Client: My nanobody covers a helix, the loop after it, neighbouring strands and another loop on delta-endotoxin CytB from the Fusarium sambucinum species complex.

Target: MSDETATKFETVSDLPPSLAAAASQMVQYAGTCVELETDEVTKQDKRRFDWPSFKNCFDNYGGIDLAMLDYKEFTISRSEIDLSTMVQRIVESFVREFNIIGYENVTTLLRTTIEKTFTNLEEKSSNECLYFSKSAGGQGSFWEYSVHIAVPNPSSANSFHSFITTIKLEADVSDQSDWWGLTGSSRKKFSATMNGMKFEVEEGFKN

Starting binder: DVQLVESGGGLVQPGGSLRLSCAASESLSSGVWLAWYRQGPGEQRELVAVIKSEGITVYADSVKGRFTISRDNAKNMVYLLMSNLRPEDTAVYYCNRHRSGPWGQGTQVTVSS

Modelled complex:
Amino acid sequence: MSDETATKFETVSDLPPSLAAAASQMVQYAGTCVELETDEVTKQDKRRFDWPSFKNCFDNYGGIDLAMLDYKEFTISRSEIDLSTMVQRIVESFVREFNIIGYENVTTLLRTTIEKTFTNLEEKSSNECLYFSKSAGGQGSFWEYSVHIAVPNPSSANSFHSFITTIKLEADVSDQSDWWGLTGSSRKKFSATMNGMKFEVEEGFKN
Amino acid sequence: DVQLVESGGGLVQPGGSLRLSCAASESLSSGVWLAWYRQGPGEQRELVAVIKSEGITVYADSVKGRFTISRDNAKNMVYLLMSNLRPEDTAVYYCNRHRSGPWGQGTQVTVSS
């Protein structure tokens, strides 16, 4: 089980043991590419996931044991639904857009991990993989959740596919504390934005 | 899935130049990294050049200073300009975003006097 008390990504994976070290190195490198910003008013660090800067950080990786295969942004339009239904839609979108078909253990774990996270936000709010902000326009707020997904490469036993992703779940609530007590049956005007980069990572990857 | 089709190979004399082209079936504007590989007779496939999303390039030592990878996102094209060609550059050249495949048919470059 993970010994980490704070990471910049929640990892959801199903890899043979021979690929575990490279997957850990991938998450570590990705974590170095996430910029932190200090809020000058509160003096608290705010993790800001800036996708252009994140991509540039990976462009500066000098090795040949990594390939960047795709980058996608996809959304689920605002609708009044329960949390469990929204989580299901988020997972279905990842499966469809990144072609994660055939990895039922990973997609089941992804669904339960996302739902558990959003139903336990008070306890998890200090984790580096979560970031709260008010929405532009002032009518809601969101949590941004950073997830690393790793699955075997069907074309090579010596590499795997790594997805570095963010899930921005927005709802029609104003205050951070209004997210406490959210359950799978909680209904809100939810919307979601997901971003992800897909990589092919070699077994020997070491940053 | 994006399909990549190589072209532009041919017979050329040592010291000559050749430009390879790689046509993508979909937009290349998503920031993917693209690469040229080659496989000579009886040899393993090897990386030749990579171009990354912001135009940063990486080259194999054997081709540095002689080969130039570039991309034209408006045309969904990747190119490999090969200059000062040598007999050891003779190979089938492949364009790919994956390191492990699948591979297209490639384009044959033959450097011979």
């Amino acid at each position: 089980m993970s010994d980490e008390t704070a990471t910049k990504f929640e990892t959801v994976s199903d890899l043979p043991p021979s690929l575990a070290a490279a997957a850990s190195q991938m998450v570590q490198y990705a974590g170095t590419c996430v910029e932190l910003e200090t809020d000058e008013v509160t003096k608290q660090d705010k993790r800001r996931f800036d996708w252009p800067s994140f991509k540039n950080c990976f462009d500066n990786y000098g090795g040949i044991d990594l390939a960047m295969l795709d980058y996608k942004e996809f959304t689920i339009s605002r609708s009044e639904i329960d949390l469990s239904t929204m989580v299901q839609r988020i997972v279905e979108s990842f499966v469809r857009e990144f072609n994660i078909i055939g990895y039922e253990n990973v997609t089941t774990l992804l669904r339960t991990t996302i739902e558990k996270t959003f139903t336990n936000l008070e306890e998890k709010s200090s984790n580096e993989c979560l970031y709260f902000s008010k929405s532009a326009g002032g009518q809601g707020s969101f949590w941004e959740y950073s997830v690393h997904i790793a699955v075997p490469n069907p074309s090579s036993a010596n590499s795997f596919h790594s997805f570095i992703t963010t899930i921005k779940l927005e709802a029609d609530v104003s205050d951070q504390s209004d997210w406490w007590g959210l359950t799978g049956s909680s209904r809100k005007k939810f919307s979601a934005t997901m971003n992800g980069m897909k990589f092919e990572v070699e077994e020997g990857f070491k940053n | 899935d994006v399909q990549l089709v190589e072209s532009g190979g041919g017979l050329v004399q040592p010291g000559g130049s050749l430009r390879l082209s790689c046509a993508a079936s979909e937009s290349l504007s998503s920031g993917v990294w693209l690469a040229w590989y080659r496989q000579g007779p009886g040899e393993q496939r090897e990386l030749v050049a990579v171009i990354k999303s912001e135009g940063i390039t990486v080259y194999a030592d054997s081709v540095k200073g002689r080969f130039t990878i570039s991309r034209d996102n408006a045309k969904n094209m990747v190119y490999l300009l090969m200059s000062n060609l040598r007999p050891e550059d003779t190979a089938v050249y492949y364009c790919n975003r994956h390191r492990s495949g699948p591979w297209g048919q490639g384009t044959q470059v033959t450097v011979s006097s």

Consultant: Every structure and outcome here is computed, not measured. Numbering runs sequentially along each chain, without an antibody scheme, and all mutations are in the binder.

Client: Is lysine 52 to tyrosine worth it?

Consultant: Probably not; binding is predicted to fall sharply. In CDR2, Lys52 lies against target Asp59 and hydrogen-bonds to the backbone of target Asp59 and Tyr61. Tyrosine lacks that flexible, charged donor, and no reliable pose emerges.

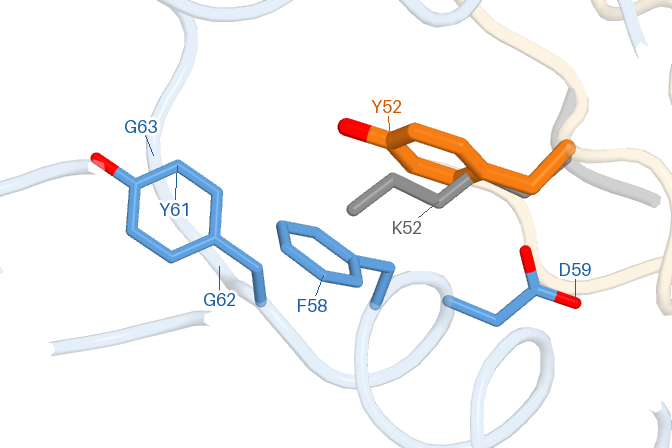
Lysine 52 to tyrosine on the earlier pose near target Asp59 and Tyr61, with the old side chain gray, the new orange and the target blue. Each close-up shows one of several predicted models, with close polar atoms joined by dashes; the description keeps to bonds found in a majority of the models.

Client: How would you categorise arginine 99 to methionine?

Consultant: Affinity-enhancing, by prediction, so it enters the baseline. This CDR3 residue gives up a salt bridge to target Glu202 and a hydrogen bond to the Ile64 backbone. Methionine keeps the packing on target Asp65, Leu66, Ala67 and Glu202, and extends it to Glu200 and Val201. Fit apparently outweighs charge here.

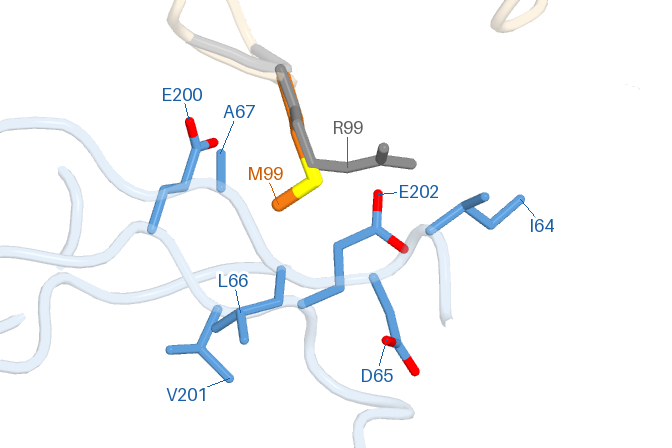
Arginine 99 to methionine beside target Leu66, Ala67 and Glu202.

Client: On this new baseline, is lysine 52 to tyrosine a downgrade?

Consultant: Yes, a large predicted downgrade. The pose again becomes uncertain, so Met99 seemingly cannot compensate for lysine's bonds to the target backbone.

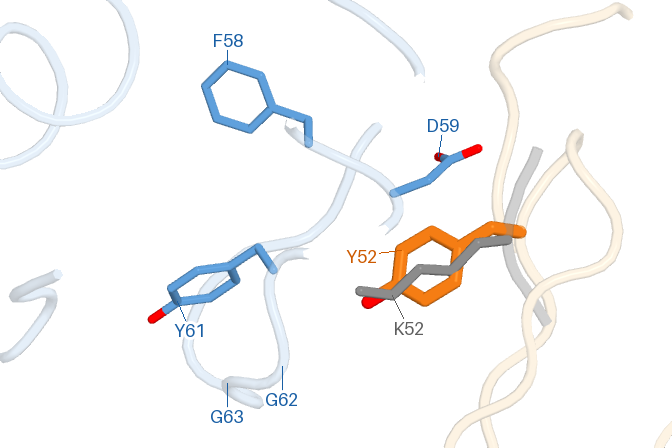
Lysine 52 to tyrosine on the earlier pose, near target Asp59 and Tyr61.

Client: Serine 100 to glycine: keep or toss?

Consultant: Toss; predicted binding worsens greatly. Ser100 hydrogen-bonds to target Asn153 and Glu200, whereas glycine makes no lasting contact. Binder Met99 also loses its backbone bond to Glu200, suggesting that serine holds CDR3 in place.

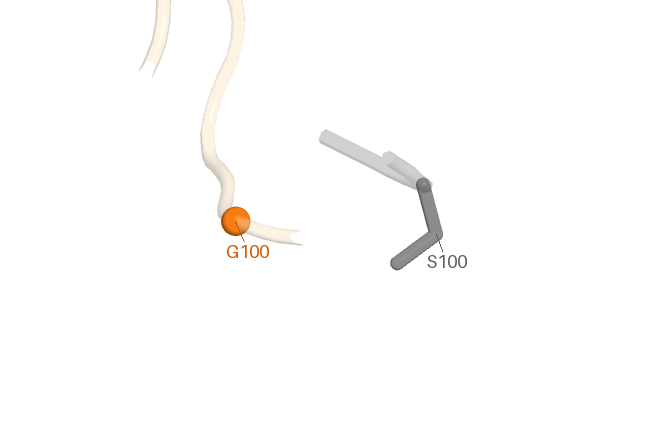
Serine 100 to glycine, with the old binder laid onto the new pose.

Client: Does serine 30 to tyrosine, with glycine 101 to proline, raise, lower or preserve binding?

Consultant: The pair is predicted to raise it and joins the baseline. Tyr30, in CDR1, only grazes target Lys55 and Tyr71. Pro101 rests on target Ser155, which glycine merely brushed, and bonds to it through the backbone. Binder Ser29 gains a bond to target Asp70, while Ser100 loses its backbone bond to Glu200. Proline may stiffen CDR3, but neither mutation is isolated.

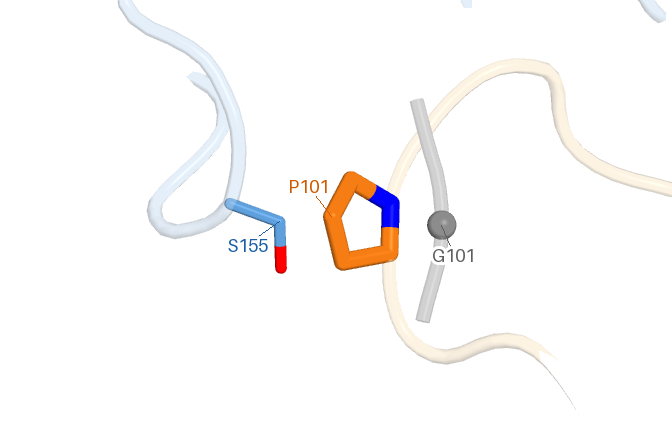
Glycine 101 to proline beside target Ser155.

Client: I might order lysine 52 to isoleucine. Better or worse?

Consultant: Much worse, by prediction, with no dependable pose. Isoleucine offers hydrocarbon for packing but cannot replace lysine's hydrogen bonds to the target loop.

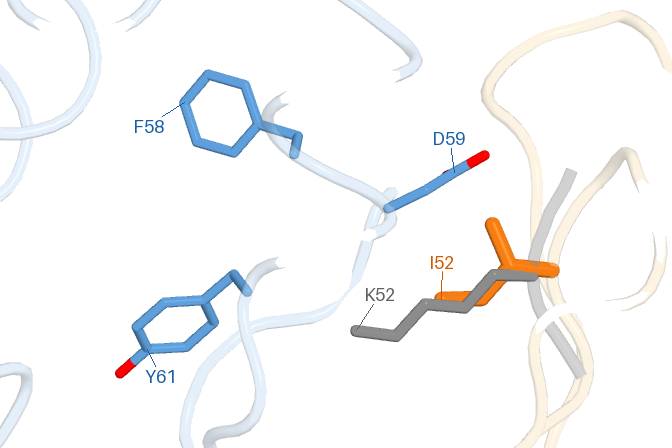
Lysine 52 to isoleucine on the earlier pose, near target Asp59 and Tyr61.

Client: Is the next step, tyrosine 30 to serine with serine 53 to glutamate, worthwhile?

Consultant: Probably, yes. A gain is predicted, and both carry forward. Position 53 trades a hydrogen bond to target Asp59 for a salt bridge to target Lys55, despite Asp59's like charge nearby. Binder Gly31 also gains a backbone bond to Lys55, and Trp33 now packs against Asp59. Ser30 makes no steady contact, so tyrosine's light touch looks dispensable.

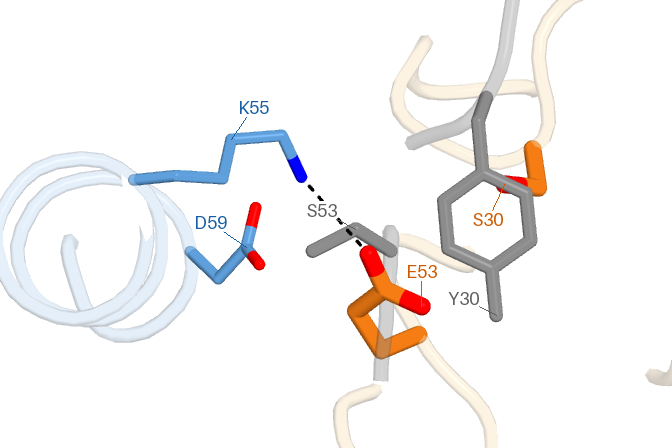
Serine 53 to glutamate and tyrosine 30 to serine, with target Lys55 and Asp59.

Client: How do you class glutamate 53 to lysine with valine 58 to isoleucine?

Consultant: Affinity-enhancing in the predictions, making this the baseline. Lys53 gives up the salt bridge, removes the repulsion with target Asp59 and hydrogen-bonds to target Asn56. The longer Ile58 packs against target Gly62, which valine hardly reached. Either could be responsible.

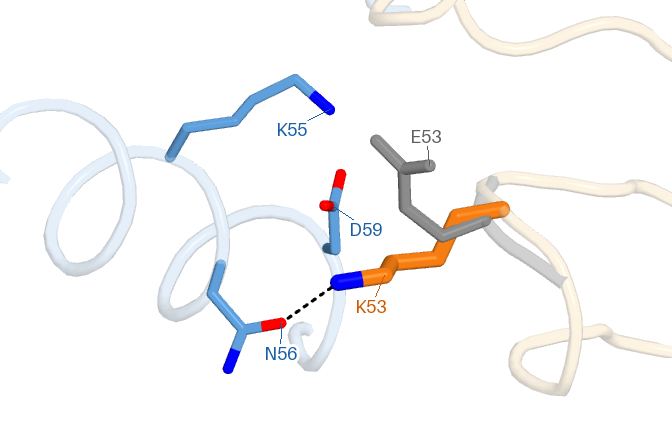
Glutamate 53 to lysine near target Lys55, Asn56 and Asp59.

Client: Would methionine 99 to asparagine with serine 100 to tyrosine be a downgrade?

Consultant: Yes, a steep predicted one. The shorter, polar Asn99 loses methionine's packing and only skims target Glu200. Tyr100 leans on target Leu69 instead of bonding to Asn153 and Glu200. Binder Arg97 loses its bond to Leu69, and Pro101 leaves target Ser155.

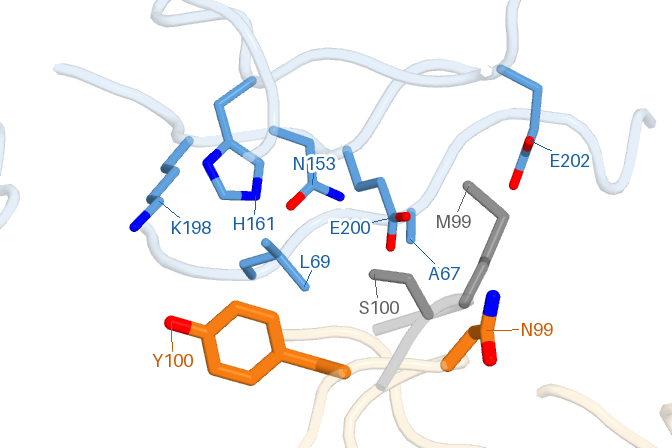
Methionine 99 to asparagine and serine 100 to tyrosine, near target Leu69, Asn153 and Glu200.

Client: Keep or toss proline 101 to phenylalanine?

Consultant: Toss; binding is expected to worsen greatly. Proline's hold on target Ser155 disappears, as do binder Ser100's bonds to target Asn153 and Glu200, and Met99's to Glu200. Binder His98 picks up target Ile64 and Ala67, suggesting that CDR3 rearranges.

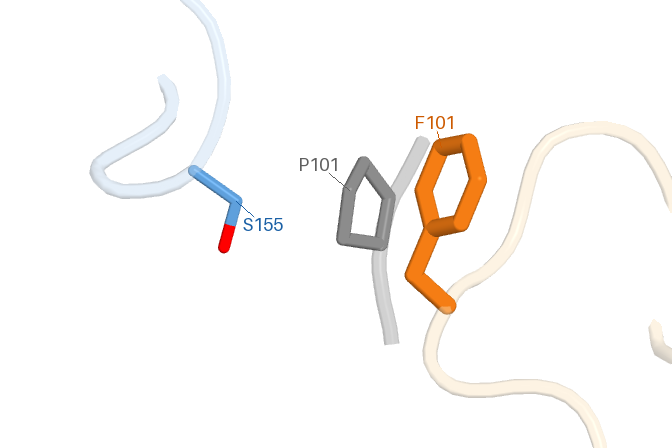
Proline 101 to phenylalanine, with target Ser155.

Client: Which way does arginine 97 to asparagine, with serine 100 to glutamine, move binding?

Consultant: It lowers predicted binding. Arg97 lies along target Leu69 and bonds to its backbone; asparagine scarcely reaches that strand. Gln100 packs on target Ser156 and Glu200, with a backbone bond to Glu200, but lacks serine's side-chain bonds. The blame cannot be divided.

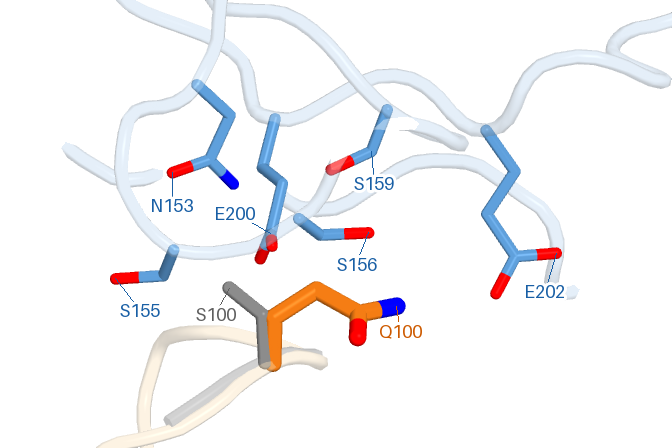
Serine 100 to glutamine near target Asn153, Ser156 and Glu200.

Client: If I order proline 101 to tyrosine, does it bind better or worse?

Consultant: Far worse, the prediction says. As with phenylalanine, contact with target Ser155 goes, along with the neighbouring bonds to Asn153 and Glu200. Adding a hydroxyl rescues nothing.

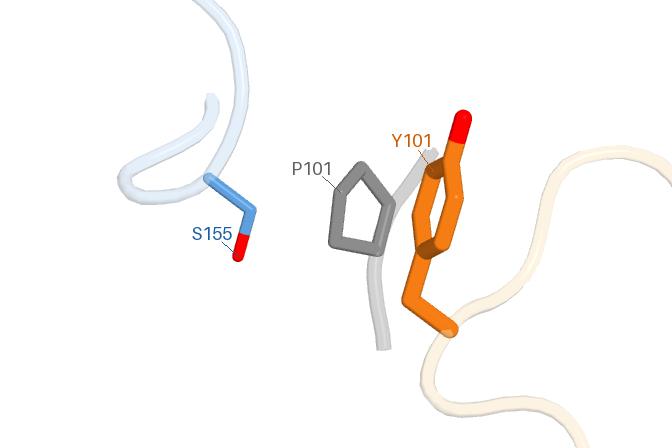
Proline 101 to tyrosine, with target Ser155.

Client: What about tryptophan 33 to arginine? Worth it?

Consultant: Probably not; a large fall is predicted, with no convincing pose. In CDR1, Trp33 packs against target Phe58, Asp59, Leu66, Ala67 and Met68, hydrogen-bonds to Asp59 and pairs backbones with Met68. Arginine's charge probably suits this largely nonpolar patch poorly.

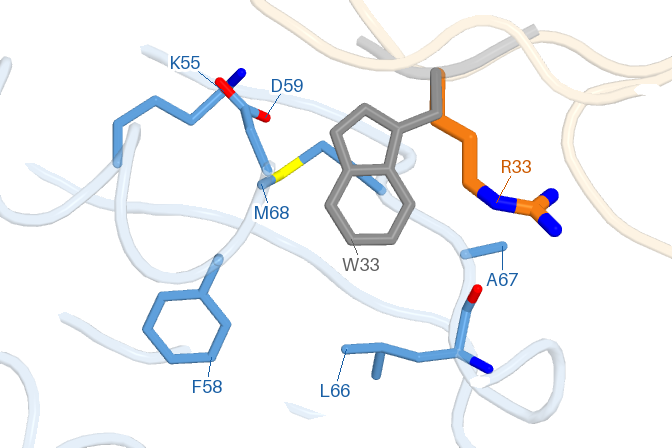
Tryptophan 33 to arginine on the earlier pose, near target Phe58, Asp59 and Met68.

Client: Categorise serine 29 to isoleucine with tryptophan 33 to methionine.

Consultant: Strongly affinity-reducing, as modelled, and the pose is unresolved. Isoleucine lacks the hydroxyl for Ser29's bond to the target Tyr71 backbone. Methionine is nonpolar but has neither tryptophan's broad ring nor its donor for target Asp59. Both losses may matter.

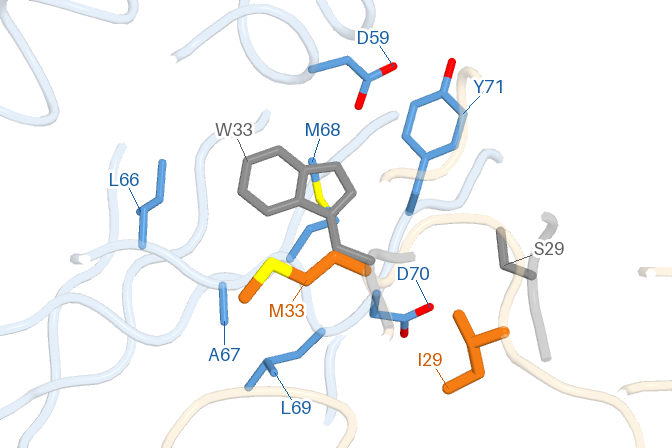
Tryptophan 33 to methionine and serine 29 to isoleucine on the earlier pose, near target Asp59, Met68 and Tyr71.

Client: Is histidine 98 to valine with proline 101 to glutamine a downgrade?

Consultant: Yes, a large one in the predictions. Val98 packs on target Ala67, which histidine only brushed, but Gln101 loses target Ser155. Binder Met99 and Ser100 lose bonds to target Glu200 and Asn153, respectively. This resembles the other proline replacements, though valine may contribute.

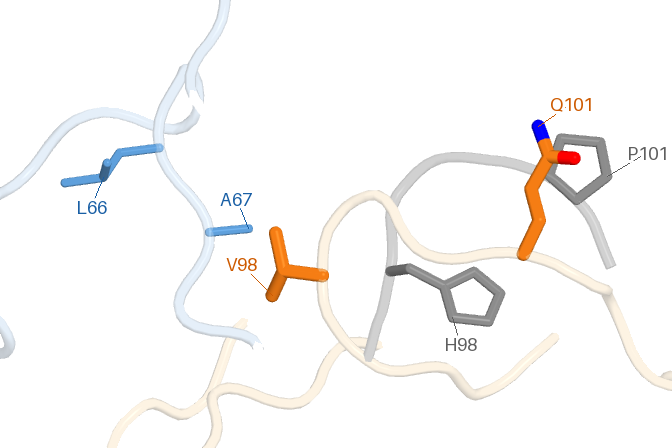
Histidine 98 to valine and proline 101 to glutamine near target Leu66 and Ala67, with the old binder on the new pose.

Client: Lysine 52 to isoleucine with histidine 98 to phenylalanine: keep or toss?

Consultant: Toss; predicted binding collapses, leaving no trustworthy pose. Isoleucine again removes lysine's bonds to the target backbone. It was already damaging alone, so this step says little about the lightly engaged position 98.

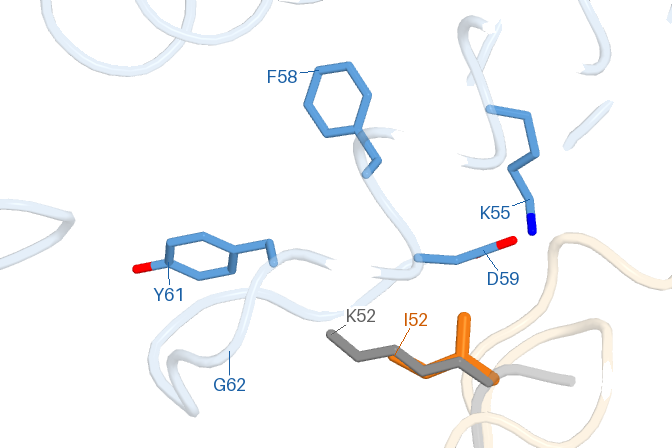
Lysine 52 to isoleucine on the earlier pose, near target Asp59 and Tyr61.

Client: Does tryptophan 33 to leucine raise, lower or preserve binding?

Consultant: It lowers it sharply in the model, without a settled pose. Leucine covers less surface and cannot bond to target Asp59 through its side chain, so hydrophobicity alone seems insufficient.

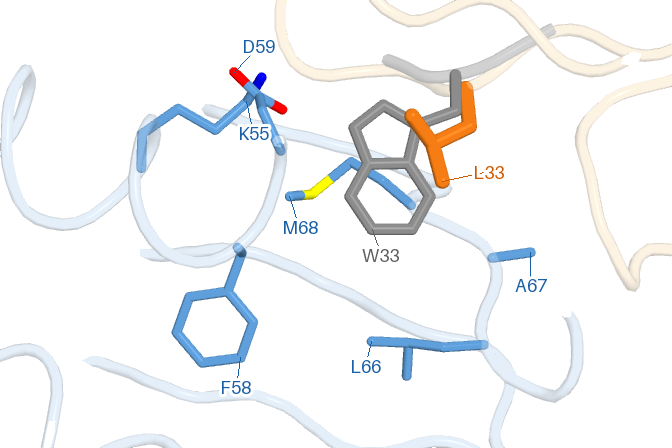
Tryptophan 33 to leucine on the earlier pose, near target Phe58, Asp59 and Met68.

Client: Would valine 32 to methionine with isoleucine 56 to asparagine be a better or worse order?

Consultant: Much worse, by prediction. Binder Val32 packed on target Leu69 and Asp70, and Ile56 on target Asp59. Both compact, branched side chains are gone, but without a reliable pose the contacts cannot identify the cause.

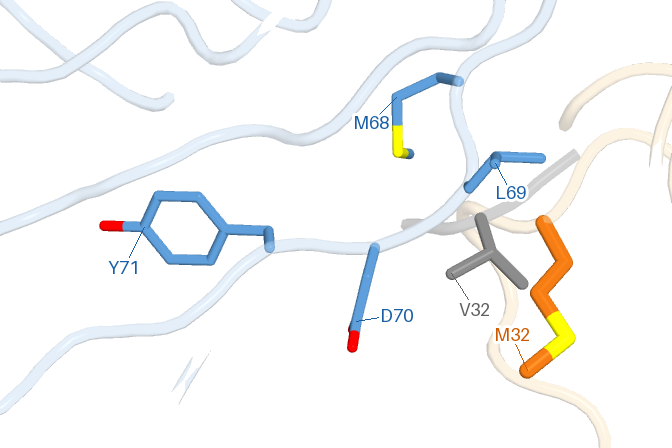
Valine 32 to methionine near target Leu69 and Asp70.

Client: Which design is best overall?

Consultant: The one carrying Lys53, Ile58, Met99 and Pro101, predicted to bind far better than the start, with a confidently modelled interface.

Final binder: DVQLVESGGGLVQPGGSLRLSCAASESLSSGVWLAWYRQGPGEQRELVAVIKKEGITIYADSVKGRFTISRDNAKNMVYLLMSNLRPEDTAVYYCNRHMSPPWGQGTQVTVSS

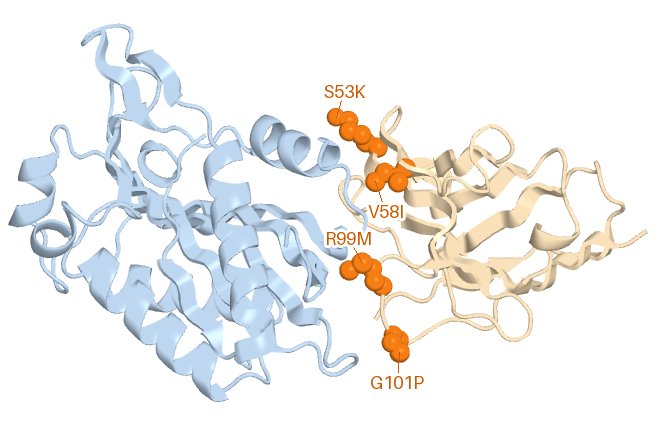
The final complex, target pale blue and binder pale orange, with side chains that differ from the start as orange spheres.

Client: So what does this target want?

Consultant: The predictions favor binder Trp33 on the patch around target Phe58 and Met68, and Lys52 bonding to the backbone at target Asp59 and Tyr61. In CDR3, they favor a long, uncharged Met99 against the strands, a small hydroxyl at 100 for target Asn153 and Glu200, and proline at 101 beside target Ser155. Support for Arg97, Lys53, Ile58, Ser29, Val32 and Ile56 comes only from paired mutations. Avoid replacing Trp33 or Lys52, stripping the hydroxyl from Ser100, or putting large side chains at 101.